Researcher: The target is an autophagy-related protein from Steinernema: MLGPYPKRAMYKKSFQESRNFADRRVQFQRVQQSNPDKVPVIIERYAGETALPEMDSCQFLVHADTTLSQLIYLVRVRLQLTPSQALMLYVNNAMVSSSTTIRRVQRDFANEDGFVYITYASQSAFG

The starting nanobody, numbered sequentially along its chain, is: QVQLQESGGGLVQPGGSLRLSCAASGSSIINYDMGWYRQAPGKQREQVATISAGGSTKYADSVKGRFTISRDNAKNTVYLQMNSLKPEDTAVYYCNATKYFGGFMELGSWGQGTQVTVSS

Predicted structure:
Amino acid sequence: MLGPYPKRAMYKKSFQESRNFADRRVQFQRVQQSNPDKVPVIIERYAGETALPEMDSCQFLVHADTTLSQLIYLVRVRLQLTPSQALMLYVNNAMVSSSTTIRRVQRDFANEDGFVYITYASQSAFG
Amino acid sequence: QVQLQESGGGLVQPGGSLRLSCAASGSSIINYDMGWYRQAPGKQREQVATISAGGSTKYADSVKGRFTISRDNAKNTVYLQMNSLKPEDTAVYYCNATKYFGGFMELGSWGQGTQVTVSS
Repeated sequence: MLGPYPKRAMYKKSFQESRNFADRRVQFQRVQQSNPDKVPVIIERYAGETALPEMDSCQFLVHADTTLSQLIYLVRVRLQLTPSQALMLYVNNAMVSSSTTIRRVQRDFANEDGFVYITYASQSAFG
Repeated sequence: QVQLQESGGGLVQPGGSLRLSCAASGSSIINYDMGWYRQAPGKQREQVATISAGGSTKYADSVKGRFTISRDNAKNTVYLQMNSLKPEDTAVYYCNATKYFGGFMELGSWGQGTQVTVSS
């Protein structure tokens, strides 16, 4: 990450901060059990982000074969972004190849609670 | 996984009408909230009309009174009847299917779109 944003520009609680581990684990198991072909994903705005809107929800189900490039498109549509607005996705604060499927992301990067955590930001400091 | 295919777009004169269809396959739409969205070149995608699984409808102010969304669950299809078309209705029209489980919103159920062009 080049030119780091402040880690907490706002004092609101994230999905992880507002829920204890046991509750998150139970919630993950229920959602995953009922949706075997999908991956439960938490998508939140980067805490230092000032240009992109916050979504009204952070809890999503994504078909397992969806690539990160396709997920970028879906998030852009939900945020109602124009073509000139930049959007980057980070999995556990790291960039992952845009061709990677969410199934692979779940396998390699899921949190101990089971959820995949994704952060979005407008800065293209990496390229 | 529900797959969506839009059809019925085309070229039409101002004041004309078109009926769009969104055929679903892979799953029944009976428990899905369905919607029509549109995107003009260089603009953001905007909601046009939605119909809940229970049949409740909502419309964007710009199309209210001119467009009607409906669903036929037996044919697994959603329709958008567009009357009194205007040049500003020119866009690619997309169908969307949304389902919630336990507070989680299903992403990724979009069709490929159908072009509607309204020109004098």

Modeller: Every structure and binding outcome here is a prediction drawn from a modelled interface, and none is measured.

Researcher: The first round gives the binder valine in place of Gly102, aspartate in place of Gly103 and glycine in place of Phe104, all in CDR3. The old glycines only graze the target, while Phe104 nestles among its Gln27, Val31, Pro40, Ile42, Gln59, Phe60, Leu61 and Phe115. Is this likely to hurt the interaction?

Modeller: Yes, it is predicted to hurt badly, and no reliable pose emerges. Emptying that largely hydrophobic pocket is a likely cause, though the mutations act together.

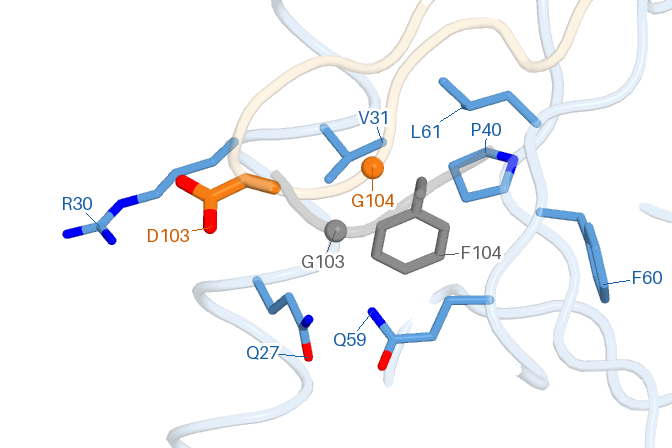
Glycine in place of Phe104 and aspartate in place of Gly103 on the earlier pose, old side chains gray and new orange, with target residues including Val31 and Phe60 blue. The close-ups each come from a single predicted structure, whose polar contacts are dashed; only those that persist from model to model count as bonds in the text.

Researcher: Next come leucine in place of Phe104, leucine in place of Glu106 and phenylalanine in place of Leu107. Binder Glu106 rests against target Lys38, and binder Leu107 touches target Phe60 and Val62 while pairing backbones with Leu61. Gain, loss or neutral?

Modeller: A large predicted loss, with no dependable pose. Leucine may underfill the pocket, but the other mutations could also matter.

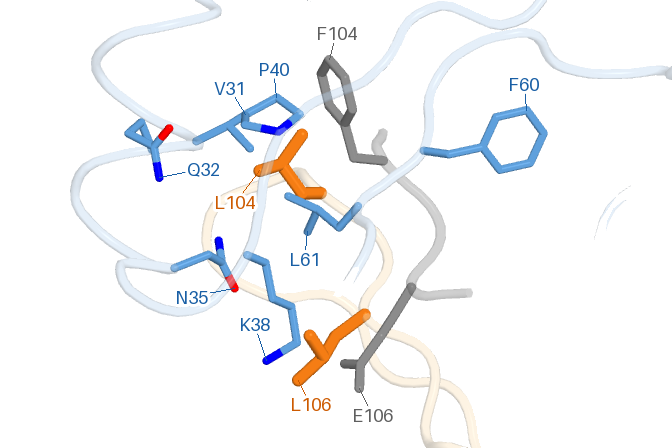
Leucine in place of both Phe104 and Glu106, on the earlier pose near target Lys38 and Phe60.

Researcher: Is methionine in place of the pocket-filling Phe104, alone, a downgrade?

Modeller: Yes, a steep predicted downgrade. The binder sits differently, with its Met104 against target Phe60, Val62 and Leu74. This suggests that a flexible hydrophobic chain cannot stand in for a broad ring.

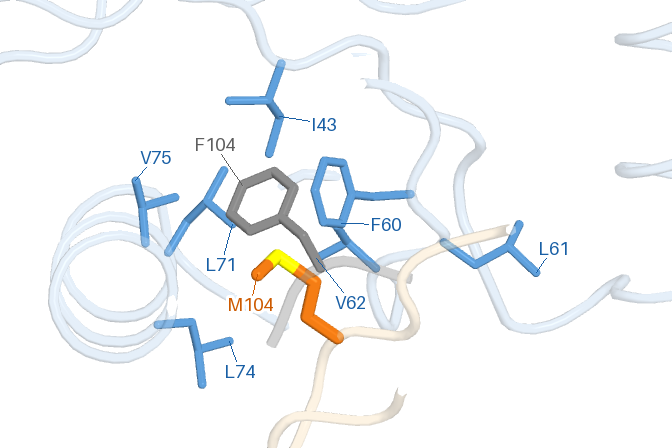
Methionine in place of Phe104 near target Phe60, Val62 and Leu74, with the old binder overlaid on the new pose.

Researcher: Now take tryptophan in place of both Phe101 and Met105, and methionine in place of Glu106. Binder Phe101 touches target Val31 and Ser34. Binder Met105 lies against target Phe60 and Arg78, pairing backbones with Gln59 and Leu61. Does this hurt?

Modeller: Yes, binding is expected to weaken. The tryptophans keep those contacts and Met106 touches target Lys38 and Leu61. Binder Gly103 gains a backbone hydrogen bond to target Gln59, while binder Phe104 loses target Ile42. These shifts don't clearly explain the decline.

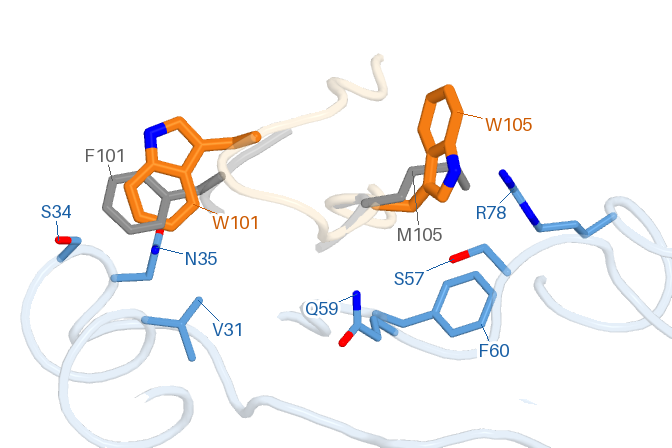
Tryptophan in place of both Met105 and Phe101, near target Val31, Phe60 and Arg78.

Researcher: How would you label glutamine in place of Gly102, tyrosine in place of Phe104 and alanine in place of Gly108, which skims target Leu74?

Modeller: A predicted loss. Binder Gln102 reaches target Arg30, and binder Glu106 gains a salt bridge to target Lys38. Tyr104 hydrogen-bonds to target Gln27 but loses Pro40 and Ile42, and binder Leu107 loses target Val62. The hydroxyl may keep the ring from seating fully.

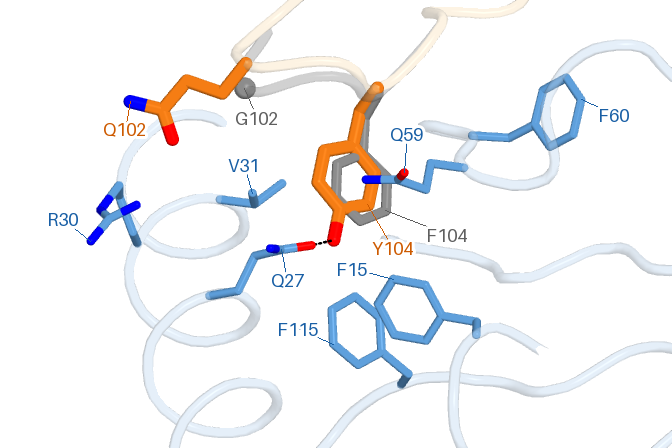
Tyrosine in place of Phe104 and glutamine in place of Gly102, near target Gln27 and Arg30.

Researcher: Binder Gly103 brushes target Ser57 and Gln59. Should threonine in place of Gly103 count as a downgrade?

Modeller: No, a predicted upgrade, and it becomes the best design so far. Thr103 hydrogen-bonds to target Gln59, which probably outweighs binder Phe104 losing target Ile42. Replacing glycine may also steady the loop.

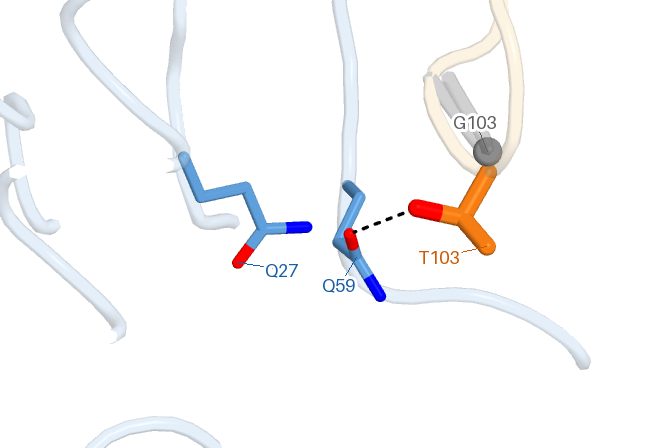
Threonine in place of Gly103, near target Gln27 and Gln59.

Researcher: That design now takes serine in place of Thr103, tryptophan in place of Phe104 and asparagine in place of Gly108. The old residues meet target Gln59, the pocket and, faintly, target Leu74. Is binding likely to suffer?

Modeller: No, it is predicted to improve, and all three carry forward. Ser103 keeps the hydrogen bond, Trp104 adds target Pro40 and Ile42, and Asn108 stays peripheral. Binder Trp110 also gains target Tyr73. The larger ring plausibly fills the pocket better, though its share isn't isolated.

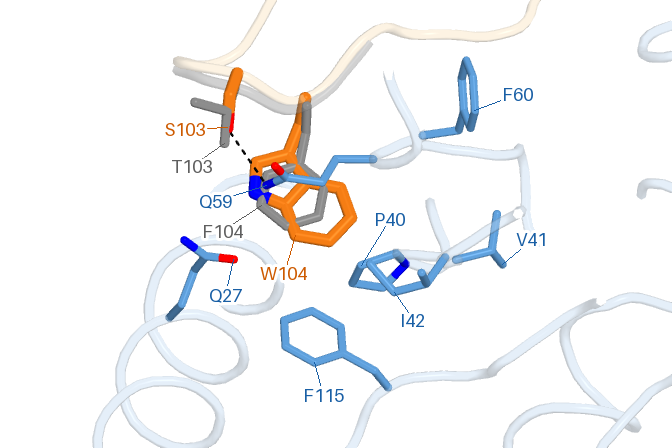
Tryptophan in place of Phe104 and serine in place of Thr103, near target Pro40, Ile42 and Gln59.

Researcher: Next are glycine in place of Phe101, asparagine in place of Trp104 and aspartate in place of Glu106. Phe101 now touches target Arg30, Val31 and Ser34, and Glu106 forms a salt bridge with target Lys38. Gain, loss or neutral?

Modeller: A heavy predicted loss, without a credible pose. Removing both rings probably sacrifices too much hydrophobic packing.

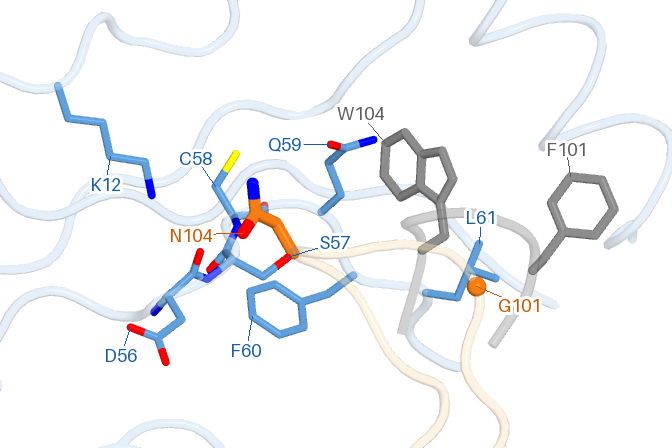
Asparagine in place of Trp104 and glycine in place of Phe101, on the earlier pose with target Gln59 and Phe60.

Researcher: Consider threonine in place of Ser103, alanine in place of Leu107 and arginine in place of Asn108, whose target neighbours include Gln59, Phe60 and Leu74 respectively. A downgrade?

Modeller: Yes, a severe one in the predictions, leaving the pose uncertain. Threonine suited position 103 earlier, so suspicion falls on the lost leucine packing or the bulky, charged arginine.

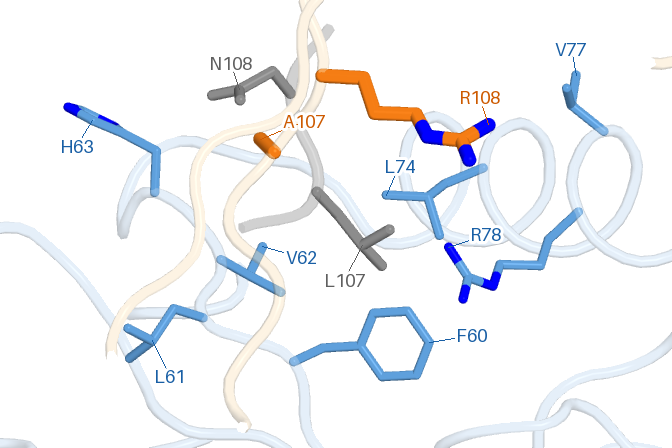
Alanine in place of Leu107 and arginine in place of Asn108, near target Phe60, Val62 and Leu74.

Researcher: This round puts methionine in place of Trp104 in the pocket, alanine in place of Met105 beside target Phe60 and Arg78, and glycine in place of Asn108. Does it hurt?

Modeller: Yes, predicted binding falls sharply and the pose changes. Met104 moves to target Phe60, Val62, Leu74 and Val75, Ala105 retains only backbone pairing with target Leu61, and Gly108 makes no stable contact. The resemblance to the earlier lone methionine mutation suggests that the ring holds the loop in position.

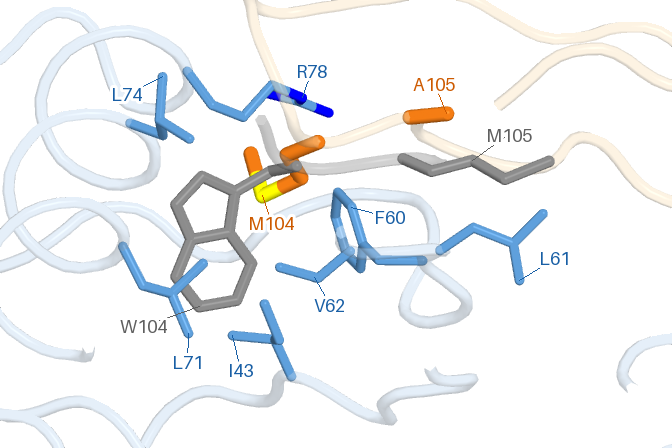
Methionine in place of Trp104 and alanine in place of Met105 near target Phe60 and Leu61, with the old binder overlaid on the new pose.

Researcher: What label fits glutamine in place of both Phe101 and Trp104, with phenylalanine in place of Leu107? The old residues cover the target's helix around Val31, its pocket and its Val62.

Modeller: A large predicted loss, with no trustworthy pose. Polar glutamine probably suits the pocket poorly, although the effects can't be separated.

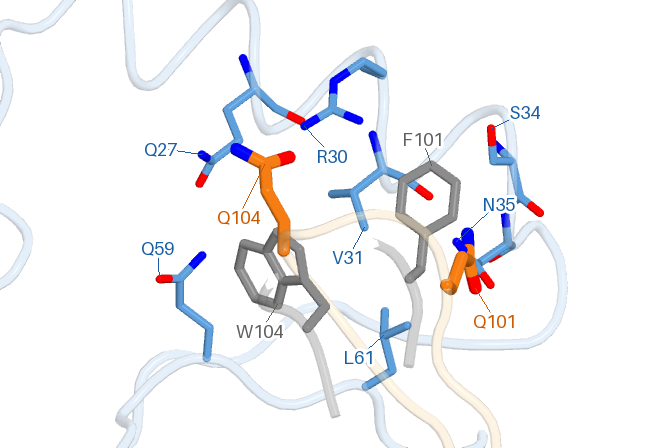
Glutamine in place of both Trp104 and Phe101, on the earlier pose near target Arg30, Val31 and Leu61.

Researcher: Then come proline in place of Ser103, leucine in place of Met105 and glycine in place of Asn108. The serine bonds to target Gln59, and the methionine reaches target Phe60 and Arg78. Is that a downgrade?

Modeller: Yes, a predicted downgrade. Pro103 touches target Gln59 without a hydrogen bond, and Leu105 keeps its backbone pairing but misses target Arg78. Either change could contribute. Gly108 still skims target Leu74.

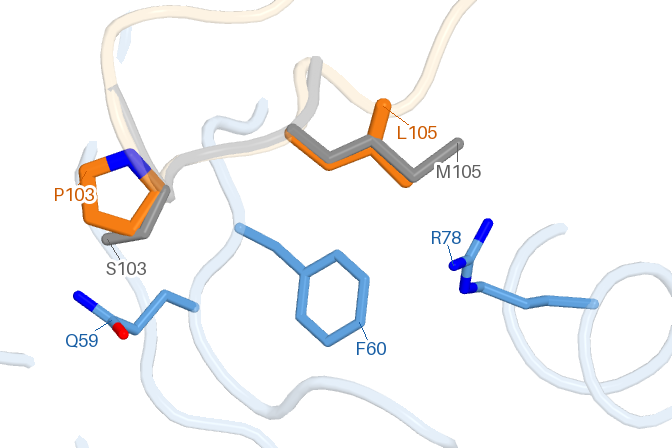
Leucine in place of Met105 and proline in place of Ser103, near target Gln59, Phe60 and Arg78.

Researcher: Would arginine in place of Ser103, with glutamine in place of both Trp104 and Leu107, hurt? All three lie along the target strand from Gln59 to Val62.

Modeller: Yes, modelled binding is far weaker, in another pose. Arg103 grazes target His63, Gln104 hydrogen-bonds to target His63 and Gln70, and Gln107 to target Asp56, Ser57 and Arg78. These polar contacts apparently cannot replace the hydrophobic anchors.

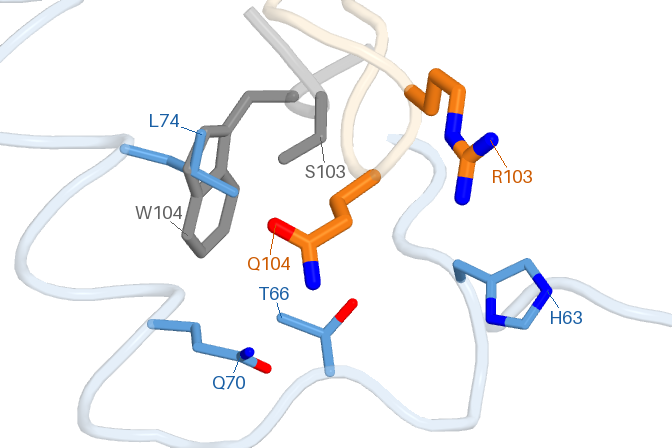
Glutamine in place of Trp104 and arginine in place of Ser103 near target His63 and Gln70, with the old binder overlaid on the new pose.

Researcher: Label tryptophan in place of Phe101, isoleucine in place of Leu107 and tryptophan in place of Ser109. The old residues meet the target's Val31 helix, its Phe60 and Val62, and, only just, its Leu74.

Modeller: A predicted loss. Trp101 keeps the helix contacts, Ile107 trades target Val62 for Leu74, and Trp109 covers target Gln70, Tyr73 and Leu74, the last also reached by binder Trp110. The added contacts leave the loss unexplained.

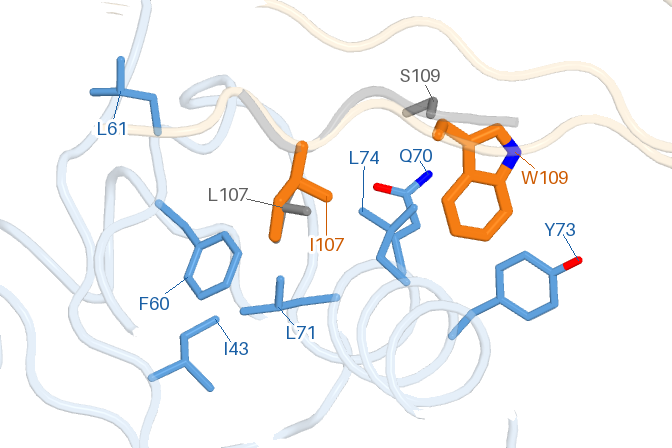
Isoleucine in place of Leu107 and tryptophan in place of Ser109, near target Phe60, Tyr73 and Leu74.

Researcher: Is serine in place of Ala53, a CDR2 residue with no lasting target contact, a downgrade?

Modeller: No, essentially a lateral move in the predictions, and it isn't kept. Serine also makes no lasting contact, which probably explains why.

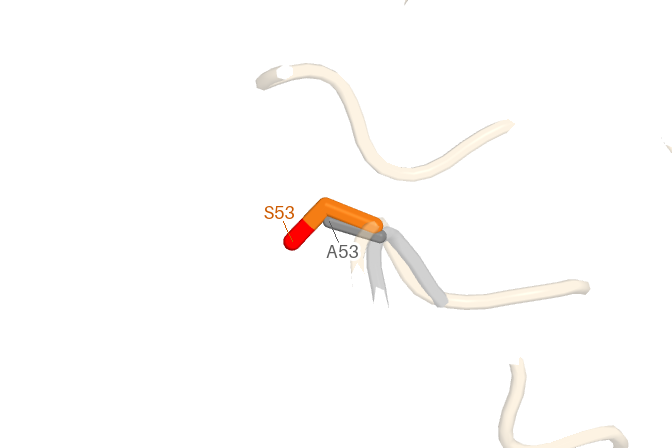
Serine in place of Ala53, with no target residue close enough to draw.

Researcher: Next are asparagine in place of Asp33 in CDR1, arginine in place of Lys99 and aspartate in place of Phe101. Only Phe101 steadily touches the target, at Arg30, Val31 and Ser34. Is this likely to hurt?

Modeller: No, it is predicted to help, giving a new best design so far. Asp101 forms a salt bridge with target Arg30, and both it and Arg99 hydrogen-bond to target Asn35. Binder Arg45 gains a backbone hydrogen bond to target Gln80, while Asn33 makes no steady contact. The new polar pairings may outweigh the lost ring and Arg99's closeness to the target's positive Lys38.

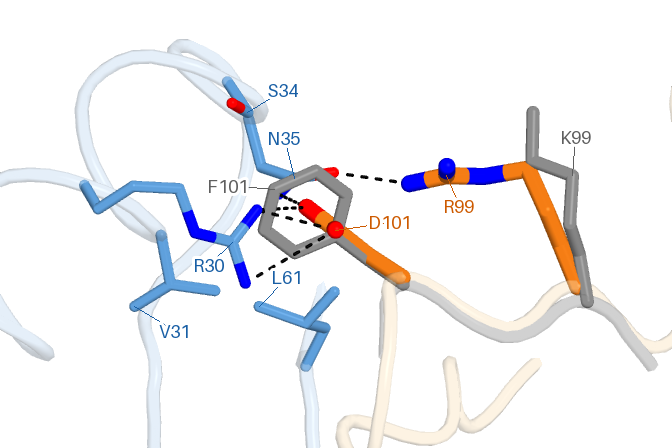
Aspartate in place of Phe101 and arginine in place of Lys99, near target Arg30 and Asn35.

Researcher: Now take asparagine in place of Arg99, leucine in place of Ser103 and tyrosine in place of Trp104, which engage target Asn35, Gln59 and the pocket. Gain, loss or neutral?

Modeller: A large predicted loss, with no convincing pose. Leucine cannot make serine's side-chain hydrogen bond, and tyrosine may fit the pocket less well, but neither effect is isolated.

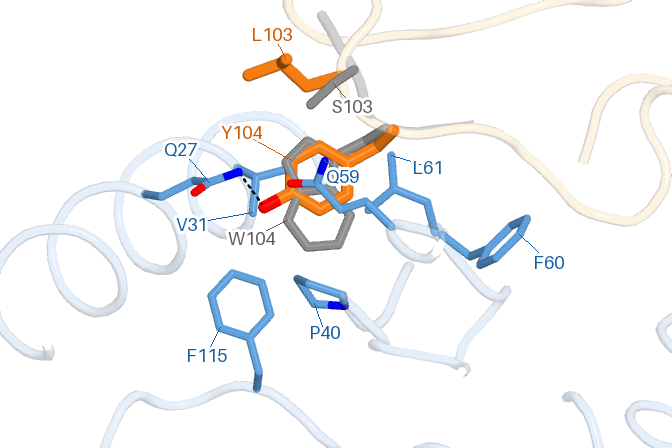
Tyrosine in place of Trp104 and leucine in place of Ser103, near target Gln27, Pro40 and Gln59.

Researcher: Which design is best overall?

Modeller: The one carrying Asn33, Arg99, Asp101, Ser103, Trp104 and Asn108, predicted to bind far better than the start, with a confidently modelled interface: QVQLQESGGGLVQPGGSLRLSCAASGSSIINYNMGWYRQAPGKQREQVATISAGGSTKYADSVKGRFTISRDNAKNTVYLQMNSLKPEDTAVYYCNATRYDGSWMELNSWGQGTQVTVSS

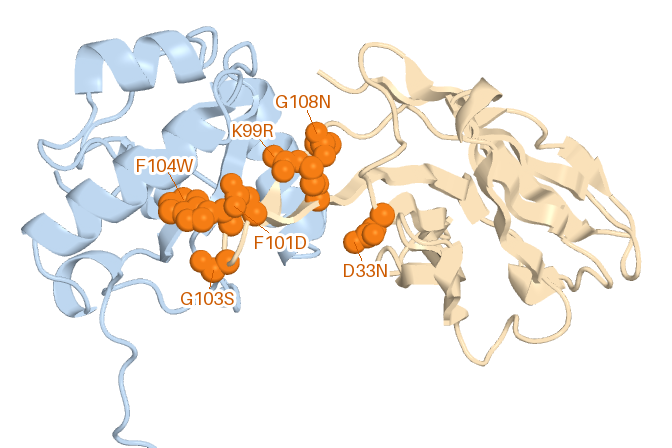
The final complex, target pale blue and binder pale orange, with side chains that differ from the start as orange spheres.

Researcher: What does this target want from a binder?

Modeller: The predictions favor a CDR3 whose Met105 and Leu107 pair backbones with the target's Gln59 to Leu61 strand and cover its Phe60. Binder position 104 wants a large hydrophobic ring, tryptophan in the best design, and 103 a small hydroxyl side chain for target Gln59.

Around that core they favor polar partners: Asp101 for target Arg30, Arg99 for target Asn35 and Glu106 for target Lys38. The binder's framework Arg45 and Trp110 rest on target Tyr73 and Val77.

They disfavor non-aromatic residues at 104. Variants with tyrosine there, or with Met105 or Leu107 replaced, are also predicted to bind worse, though always alongside other mutations.